Interviewer: The target is the bacterial RNA-binding protein Hfq: MAERSQHLQDQFLNAVRKQKISLTIFLVNGVKLTGIVSSFDNFCVLLRRDGHSQLVYKHAISTIMPSQAVQMFEGEESE

The starting antibody Fv, numbered sequentially along each chain, is: VH: QVQLVQSGAEVKKPGASVKVSCKASGYTFTKYWINWVRQATGQGLEWMGGMLASIKKVGYAQKFQGRVTMTTNTAISTAYMELSSLRSEDTAVYYCVREGDDDNVYIDSVILDPWGQGTLVTVSS VL: QSVLTQPPSASGTPGQRVTISCSGSSSNIGLSGVSWYQQLPGTAPKLLIYSDNKRASGVPDRFSGSKSGTSASLAIGGLQSEDEADYYCAAEDDALDGEIVFGGGTRLTVL

This is the structural model for those sequences.
């Protein structure tokens, strides 16, 4: 299904959330945001920095750059 | 069986350092955060910090920044917490605890399971 | 003072239902799932509830959790003498840059 075939996006966002990796999010309008993902859904990412949270709409994002390498698939076990 | 086994009790003098070990078994050690939580006698739980070995990331509670160091030896699946410049107020039981999670995308809860058995550190002159 | 506020004590008699509250803020309970821990005397804490209302493996269904806004609650139905313990809530706090915060603990006495 279309949403299930988007699992790379979900895997990436969940990995950075679990690993608490700081991100730089580049918006399509040229604005740059930094912070840690605290939550996300199909439409939005909740970005946290210095005790403040921003709701970022996914369609406004052009690129996400993590501050360090992200562990994506290591140690995954099938059921 | 997922298990965390900690090193034995320690008695220290003020100004010294202590290093507590936590050996993990029954799961992929590098995949999960290991946190350290302490509890003074008759007091509540206090988070000190945590480490994720796969990316060598640490996060320390602001209260302990500058006095605590958390490290791992992945070859033996062991985490360490070192606390320096000890004071009598640091007398407590120190726990290591795995931060577990199911891989559900929408779960945003802290899950501390399992806990080590605890290590009593007594600071007295 | 703890970021999450719990009553310092609670009590009940066998068979009763007791509740233990946990008050937080929009930066913690309002955004983070709440977990609950039981600590029997002389032992390490044990996970009871995670994600507000999900029981950990092996936890009896007389333990239940709930959340409303920035407050969470642990309910213990059919109270038993072995439920006499300290109970802690926990969450992540965005205002503390994702630190794990605990409630101050509630000592439950079974009369």
């Amino acid at each position: 299904m279309a949403e299930r075939s988007q699992h790379l996006q979900d895997q990436f966002l969940n990995a950075v959330r679990k690993q608490k990796i700081s991100l730089t999010i580049f918006l399509v309008n040229g604005v740059k945001l930094t912070g840690i993902v605290s939550s996300f859904d199909n439409f939005c990412v909740l970005l946290r920095r210095d005790g403040h949270s921003q709701l970022v709409y996914k369609h406004a994002i052009s690129t996400i750059m993590p501050s360090q390498a992200v562990q994506m698939f290591e140690g995954e076990e099938s059921e | 069986q997922v298990q965390l086994v900690q090193s034995g009790a320690e008695v220290k003098k003020p100004g010294a350092s202590v290093k507590v070990s936590c050996k993990a078994s029954g799961y992929t050690f590098t995949k999960y955060w290991i946190n350290w939580v302490r509890q003074a006698t008759g007091q509540g739980l206090e988070w000190m910090g945590g480490m994720l070995a796969s990316i060598k990331k640490v996060g320390y509670a602001q209260k302990f920044q500058g006095r605590v160091t958390m490290t791992t030896n992945t070859a033996i699946s062991t985490a360490y917490m070192e606390l320096s410049s000890l004071r009598s107020e640091d007398t407590a039981v120190y726990y290591c605890v795995r931060e577990g999670d199911d891989d559900n995308v929408y779960i945003d809860s802290v899950i501390l399971d399992p806990w080590g058995q605890g290590t009593l550190v007594t600071v007295s002159s | 003072q703890s970021v999450l506020t719990q009553p310092p004590s609670a009590s009940g008699t066998p068979g009763q239902r007791v509740t233990i509250s946990c008050s937080g803020s929009s930066s913690n309970i309002g955004l983070s799932g709440v977990s609950w821990y039981q600590q029997l005397p002389g032992t390490a804490p044990k996970l009871l509830i995670y994600s507000d209302n999900k029981r950990a493996s092996g936890v009896p269904d007389r333990f239940s959790g709930s959340k409303s806004g920035t407050s969470a609650s642990l309910a213990i139905g059919g109270l038993q003498s072995e439920d006499e313990a300290d109970y802690y809530c926990a969450a992540e706090d965005d205002a503390l840059d994702g630190e794990i915060v605990f409630g101050g603990g509630t000592r439950l006495t079974v009369l």

Designer: Every structure and binding outcome here is predicted by computation, not measured.

Interviewer: What does light-chain p.Asp97Tyr do?

Designer: Predicted binding stays about level, so we keep the starting design. Asp97 only grazes target Arg48 and Asp50, and tyrosine finds no lasting contact.

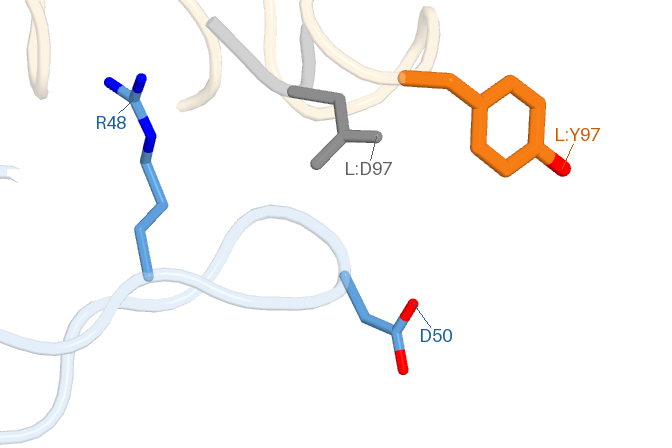
Light-chain p.Asp97Tyr near target Arg48 and Asp50, with the old side chain gray, the new one orange and target residues blue. Throughout, dashed lines are the polar contacts of just the one model drawn; a bond that most other predictions lack is treated as absent in the text.

Interviewer: What about heavy-chain p.Leu52Lys, p.Asp101Gly and p.Asp102Gly with light-chain p.Glu92Leu?

Designer: The set is expected to hurt, and its placement is uncertain. Leu52 originally rests against target Gln19, while Asp101 and Glu92 form salt bridges with target Arg17 and Lys20. Removing acids beside a basic patch may be costly, but no swap is isolated.

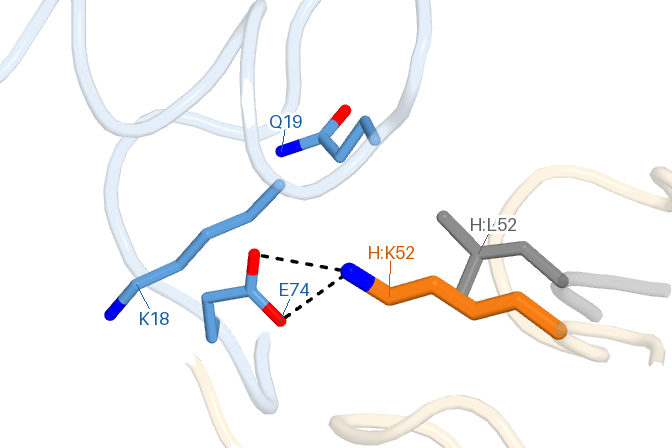
Heavy-chain p.Leu52Lys with target Lys18, Gln19 and Glu74.

Interviewer: And heavy-chain p.Lys57Asn?

Designer: This is predicted to stabilize the complex and becomes the current lead. In CDR-H2, Lys57 lies against target Lys20, like charge beside like. Asparagine instead hydrogen-bonds to the backbone of target Gln19 and Lys20, plausibly replacing repulsion with a polar fit. The pose also shifts, and heavy-chain Glu99 loses its salt bridge to target Lys20.

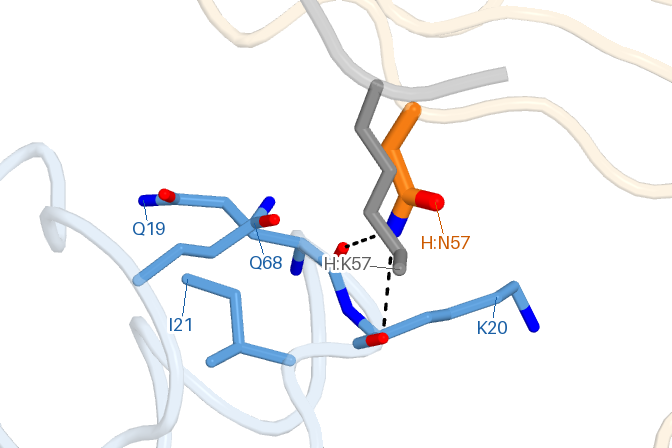
Heavy-chain p.Lys57Asn with target Gln19, Lys20, Ile21 and Gln68.

Interviewer: How does heavy-chain p.Asn104Asp compare?

Designer: The model sees little difference, so the current lead stays. Asparagine's contact with target Gly75 disappears, and aspartate finds no partner.

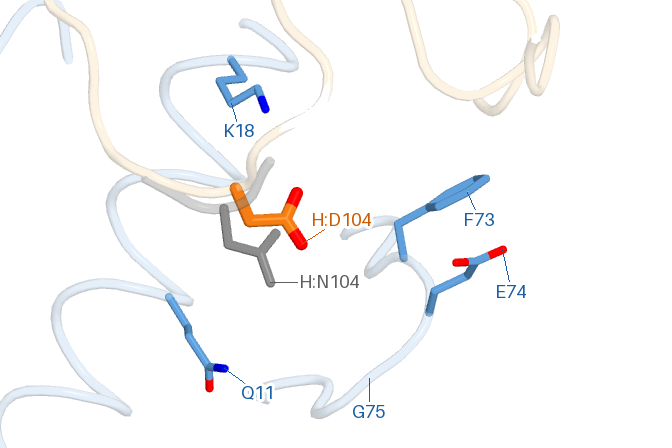
Heavy-chain p.Asn104Asp near target Lys18, Glu74 and Gly75.

Interviewer: What follows from heavy-chain p.Ser109Thr?

Designer: The antibody is less likely to bind, by the model. Neither residue keeps contact with Hfq, but heavy-chain Tyr106 moves from target Asn14 and Arg17 to Asp41. The branched threonine may disturb the shape of CDR-H3.

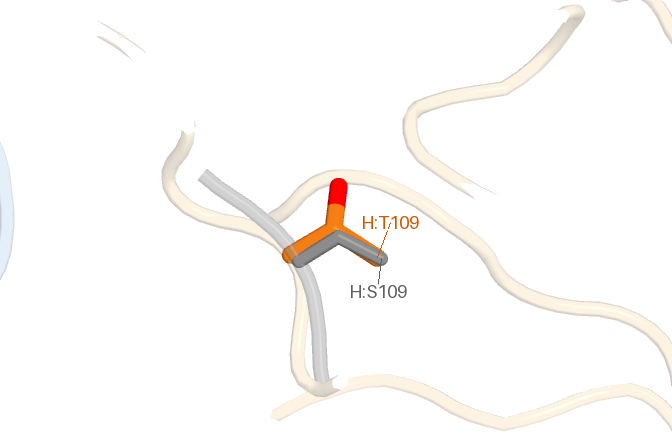
Heavy-chain p.Ser109Thr, with no target residue close enough to draw.

Interviewer: And light-chain p.Glu92Asp?

Designer: It is predicted to destabilize the complex. Glu92 forms a salt bridge with target Lys20, whereas the aspartate variant has no reliable placement. The charge is unchanged, so the shorter reach probably matters.

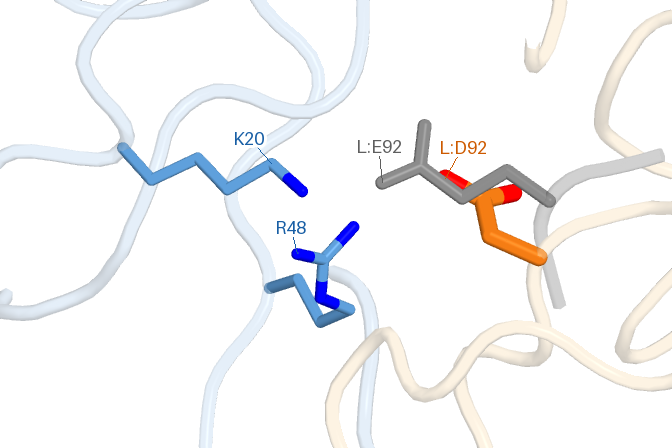
Light-chain p.Glu92Asp with target Lys20 and Arg48.

Interviewer: What comes of heavy-chain p.Lys56Gly, p.Gly100Ile and p.Asn104Asp with light-chain p.Gly33Leu?

Designer: Together they are expected to help, and all enter the current lead. None of the new residues holds a contact with Hfq. Elsewhere, heavy-chain Tyr106 trades target Arg17 for Asp10 and gains a backbone hydrogen bond with Phe40. The loops may settle differently, though no single swap can take credit.

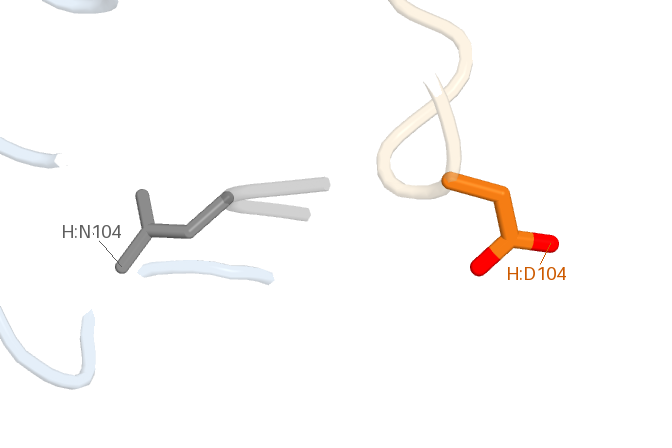
Heavy-chain p.Asn104Asp, with the old binder laid onto the new pose and no target residue close enough to draw.

Interviewer: What does light-chain p.Ser32Leu bring?

Designer: Binding becomes more likely, by the model, and the swap joins the current lead. Serine in CDR-L1 has no steady partner, while leucine reaches target Ser38 on a strand. Heavy-chain Asp108 also gains a salt bridge to target Lys20. The larger, nonpolar side chain probably fills a gap.

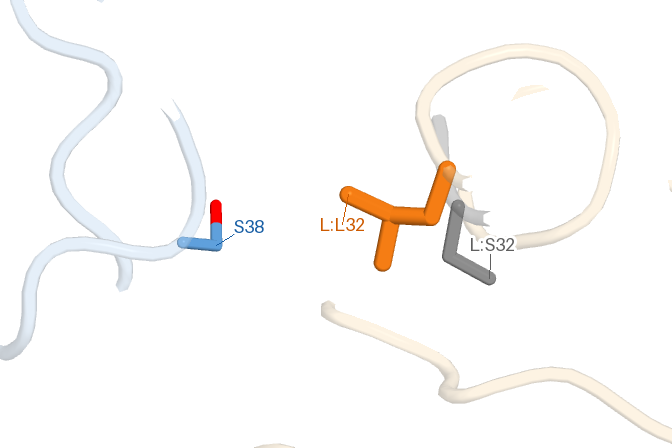
Light-chain p.Ser32Leu with target Ser38.

Interviewer: Suppose we combine heavy-chain p.Thr30Tyr and p.Asp101His with light-chain p.Leu32Gln and p.Ala95Leu?

Designer: That is expected to hurt. His101 still meets target Lys18, but Gln32 only brushes target Ser38. Salt bridges from heavy-chain Asp108 to target Lys20 and light-chain Glu92 to target Arg48 vanish. Losing leucine's fit may contribute, though the swaps cannot be separated.

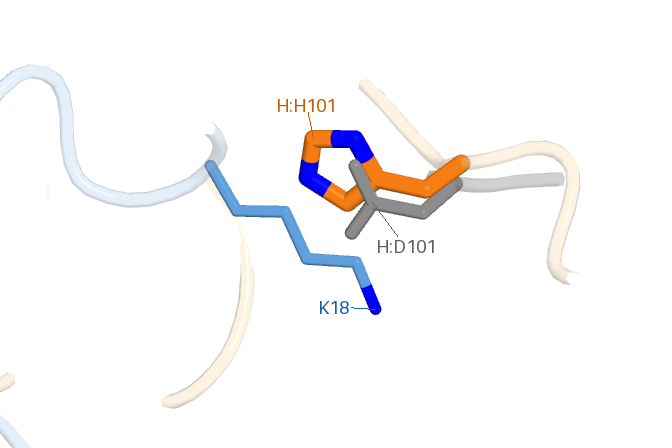
Heavy-chain p.Asp101His with target Lys18.

Interviewer: What about heavy-chain p.Asp108Phe?

Designer: The model predicts a strongly destabilized complex. Asp108 in CDR-H3 forms salt bridges with target Arg17 and Lys20. Phenylalanine touches both, adds target Val37 and keeps the backbone hydrogen bond with Ser38, but cannot pair with their charges. Extra packing apparently cannot replace the acid.

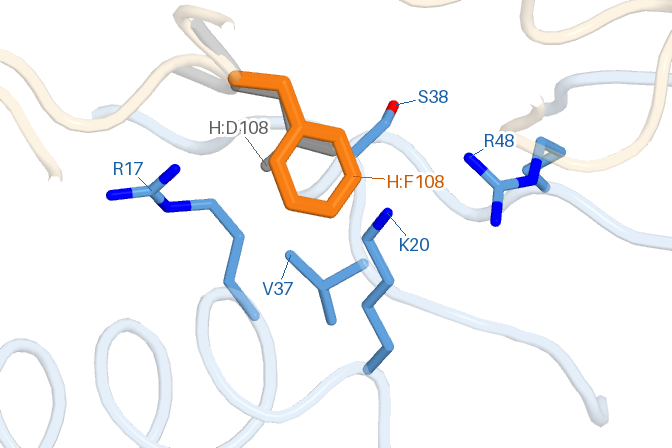
Heavy-chain p.Asp108Phe with target Arg17, Lys20, Val37 and Ser38.

Interviewer: And next door, heavy-chain p.Ile107Asp?

Designer: It is expected to hurt badly. The backbone hydrogen bond to target Arg17 survives, but isoleucine's packing against target Ser39 goes. This spot seems to need nonpolar bulk, and a charge here may shed water without finding a partner.

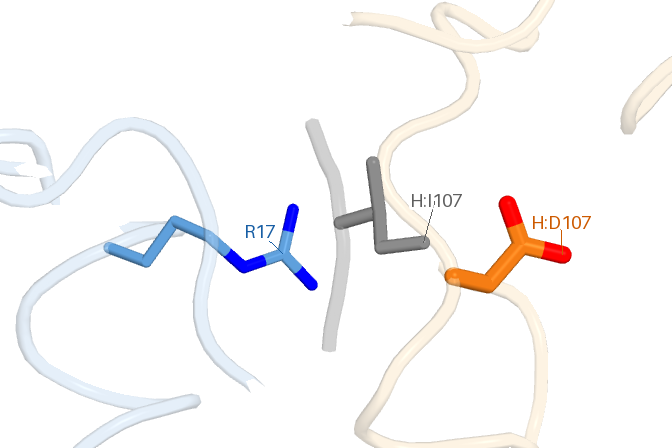
Heavy-chain p.Ile107Asp with target Arg17, the old binder laid onto the new pose.

Interviewer: How does heavy-chain p.Ile55Asn fare?

Designer: It is predicted to be roughly neutral, leaving the current lead in place. Isoleucine nestles against target Gln19 and Ile21, which asparagine only skims. A new hydrogen bond from heavy-chain Asn57 to target Gln68 may compensate.

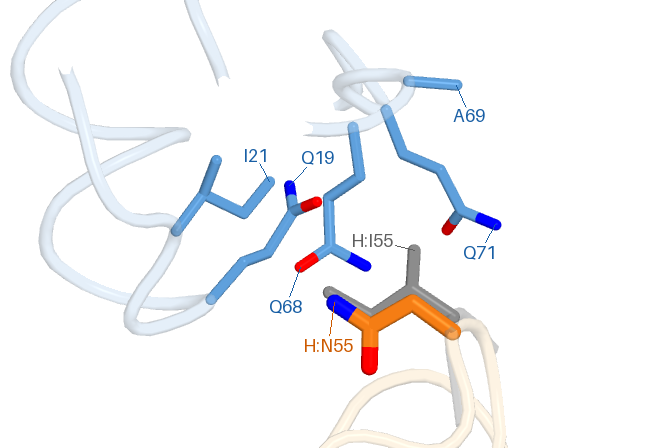
Heavy-chain p.Ile55Asn with target Gln19, Ile21 and Gln68.

Interviewer: What happens with heavy-chain p.Asp103Glu and p.Asp108Pro plus light-chain p.Asp97Gly and p.Gly98Glu?

Designer: This variant is far less likely to bind, by the model, and has no dependable pose. Proline lacks both Asp108's charge and a backbone hydrogen-bond donor. Glycine removes the Asp97 side chain, which by now hydrogen-bonds to the backbone of target Asp50 and Gly51. Either could matter, as could the other swaps.

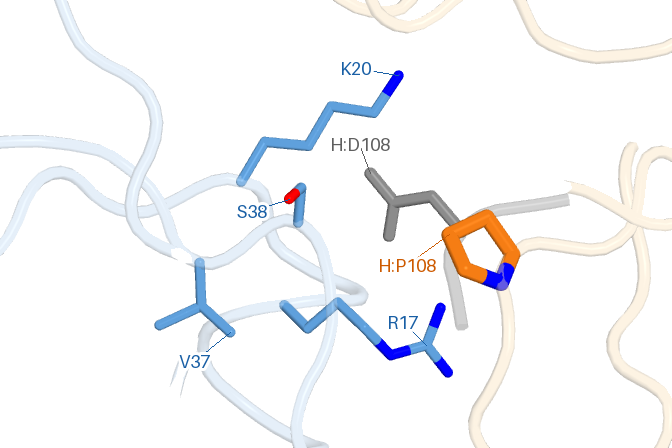
Heavy-chain p.Asp108Pro with target Arg17, Lys20, Val37 and Ser38.

Interviewer: And heavy-chain p.Thr30Asp, p.Ser54Ala, p.Tyr106Thr and p.Asp108Glu together?

Designer: No clear change is predicted, so none is kept. Glu108 preserves the salt bridges to target Arg17 and Lys20, consistent with charge being what counts there. Thr106 gives up target Asp10 and Asn14 but retains the backbone pairing with Phe40 and adds hydrogen bonds. The other swaps sit at the fringe.

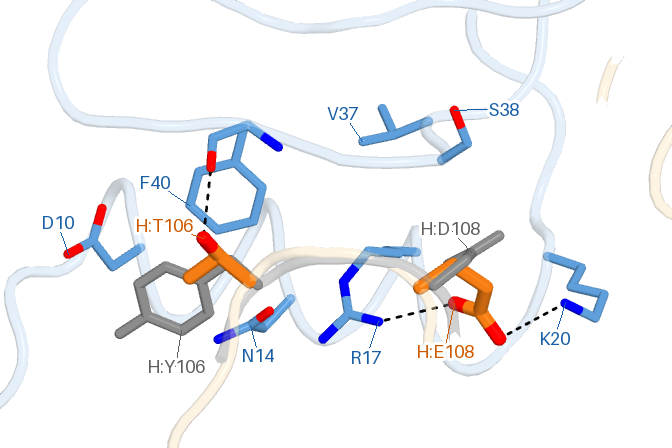
Heavy-chain p.Tyr106Thr and p.Asp108Glu with target Asp10, Asn14, Arg17, Lys20, Ser38 and Phe40.

Interviewer: What does heavy-chain p.Lys31Leu change?

Designer: It is expected neither to help nor to hurt. Lysine touches target Glu74 and leucine touches Gly75, suggesting a loose association with Hfq's tail.

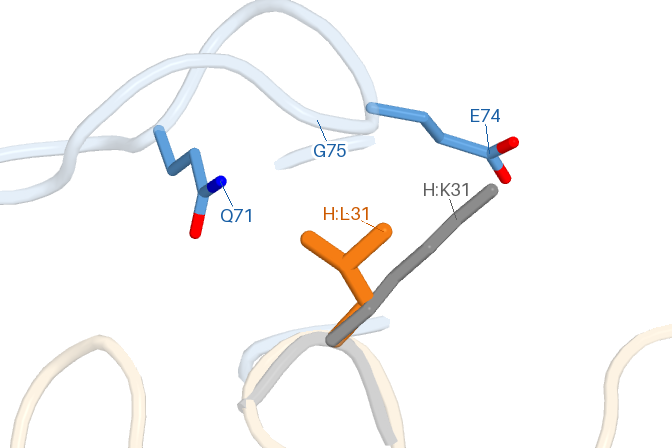
Heavy-chain p.Lys31Leu with target Gln71, Glu74 and Gly75.

Interviewer: What about heavy-chain p.Lys31Arg and p.Trp33Glu with light-chain p.Glu92Trp and p.Ala95Gln?

Designer: They are predicted to destabilize the complex severely. Arg31 and Glu33 gain salt bridges with target Glu77 and Lys20, respectively. However, Trp33's hydrogen bond to the target Lys18 backbone and its packing against Gln19 disappear. So do the bridges from Glu92 to target Lys20 and Arg48, and from heavy-chain Asp108 to Lys20. New charge pairs apparently cannot offset the combined losses.

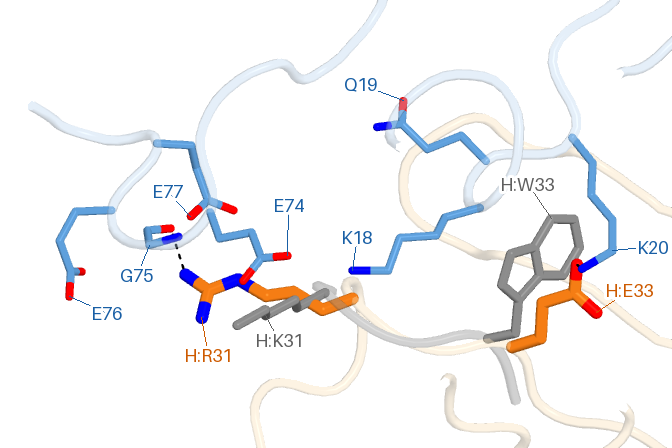
Heavy-chain p.Trp33Glu and p.Lys31Arg with target Lys18, Gln19, Lys20, Glu74 and Glu77.

Interviewer: And heavy-chain p.Thr30Ala?

Designer: Predicted binding hardly moves, and threonine stays. Neither residue has a lasting contact with Hfq.

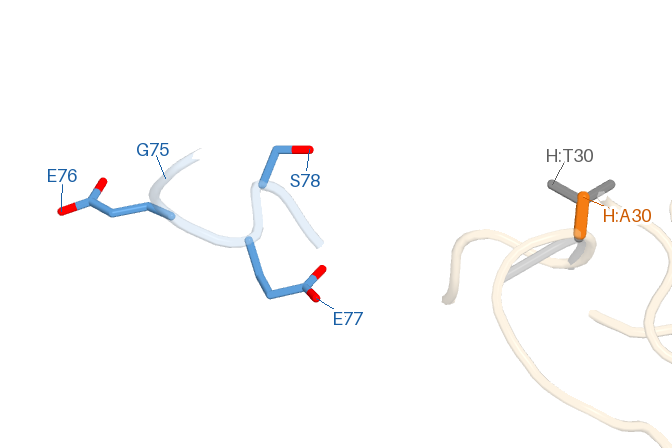
Heavy-chain p.Thr30Ala near target Gly75, Glu76, Glu77 and Ser78.

Interviewer: How about heavy-chain p.Tyr106His?

Designer: Binding is about as likely as before, by the model. Histidine loses target Asn14 but keeps Asp10 and Phe40, including the backbone hydrogen bond. As with threonine, that backbone pairing may matter more than the side chain.

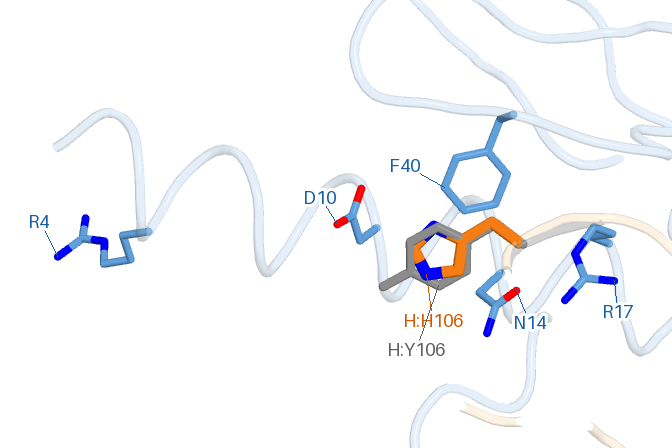
Heavy-chain p.Tyr106His with target Asp10, Asn14 and Phe40.

Interviewer: Which design comes out best?

Designer: The current lead from round eight, which is far more likely to bind than the start, by the model, and has a confidently predicted interface. It carries heavy-chain p.Lys56Gly, p.Lys57Asn, p.Gly100Ile and p.Asn104Asp, with light-chain p.Ser32Leu and p.Gly33Leu.

Its sequence is: VH: QVQLVQSGAEVKKPGASVKVSCKASGYTFTKYWINWVRQATGQGLEWMGGMLASIGNVGYAQKFQGRVTMTTNTAISTAYMELSSLRSEDTAVYYCVREIDDDDVYIDSVILDPWGQGTLVTVSS VL: QSVLTQPPSASGTPGQRVTISCSGSSSNIGLLLVSWYQQLPGTAPKLLIYSDNKRASGVPDRFSGSKSGTSASLAIGGLQSEDEADYYCAAEDDALDGEIVFGGGTRLTVL

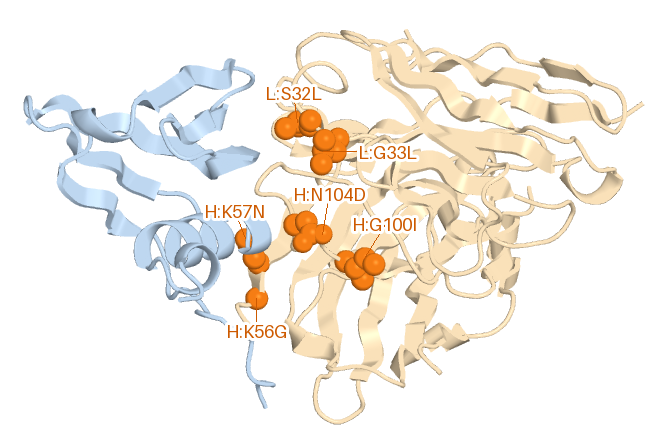
The final complex, with the target pale blue, the binder pale orange and side chains that differ from the start as orange spheres.

Interviewer: So what does Hfq want from a binder?

Designer: The predictions favor well-placed acids facing target Arg17, Lys20 and Arg48: aspartate or glutamate at heavy-chain 108, and the longer glutamate at light-chain 92. They favor nonpolar bulk against the target strand, with heavy-chain Ile107 at Ser39 and light-chain Leu32 at Ser38. Heavy-chain Asn57 suits the backbone of target Gln19 and Lys20. Heavy-chain Trp33 and light-chain Asp94 and Asp97 also anchor the modelled interface, though their individual worth is less certain.

Heavy-chain 30, 31, 55 and 106 look more tolerant. The predictions argue against removing the acid at heavy-chain 108, shortening the one at light-chain 92, putting aspartate at heavy-chain 107 or lysine at 57, and swapping heavy-chain Ser109 for threonine, even though it does not touch the target.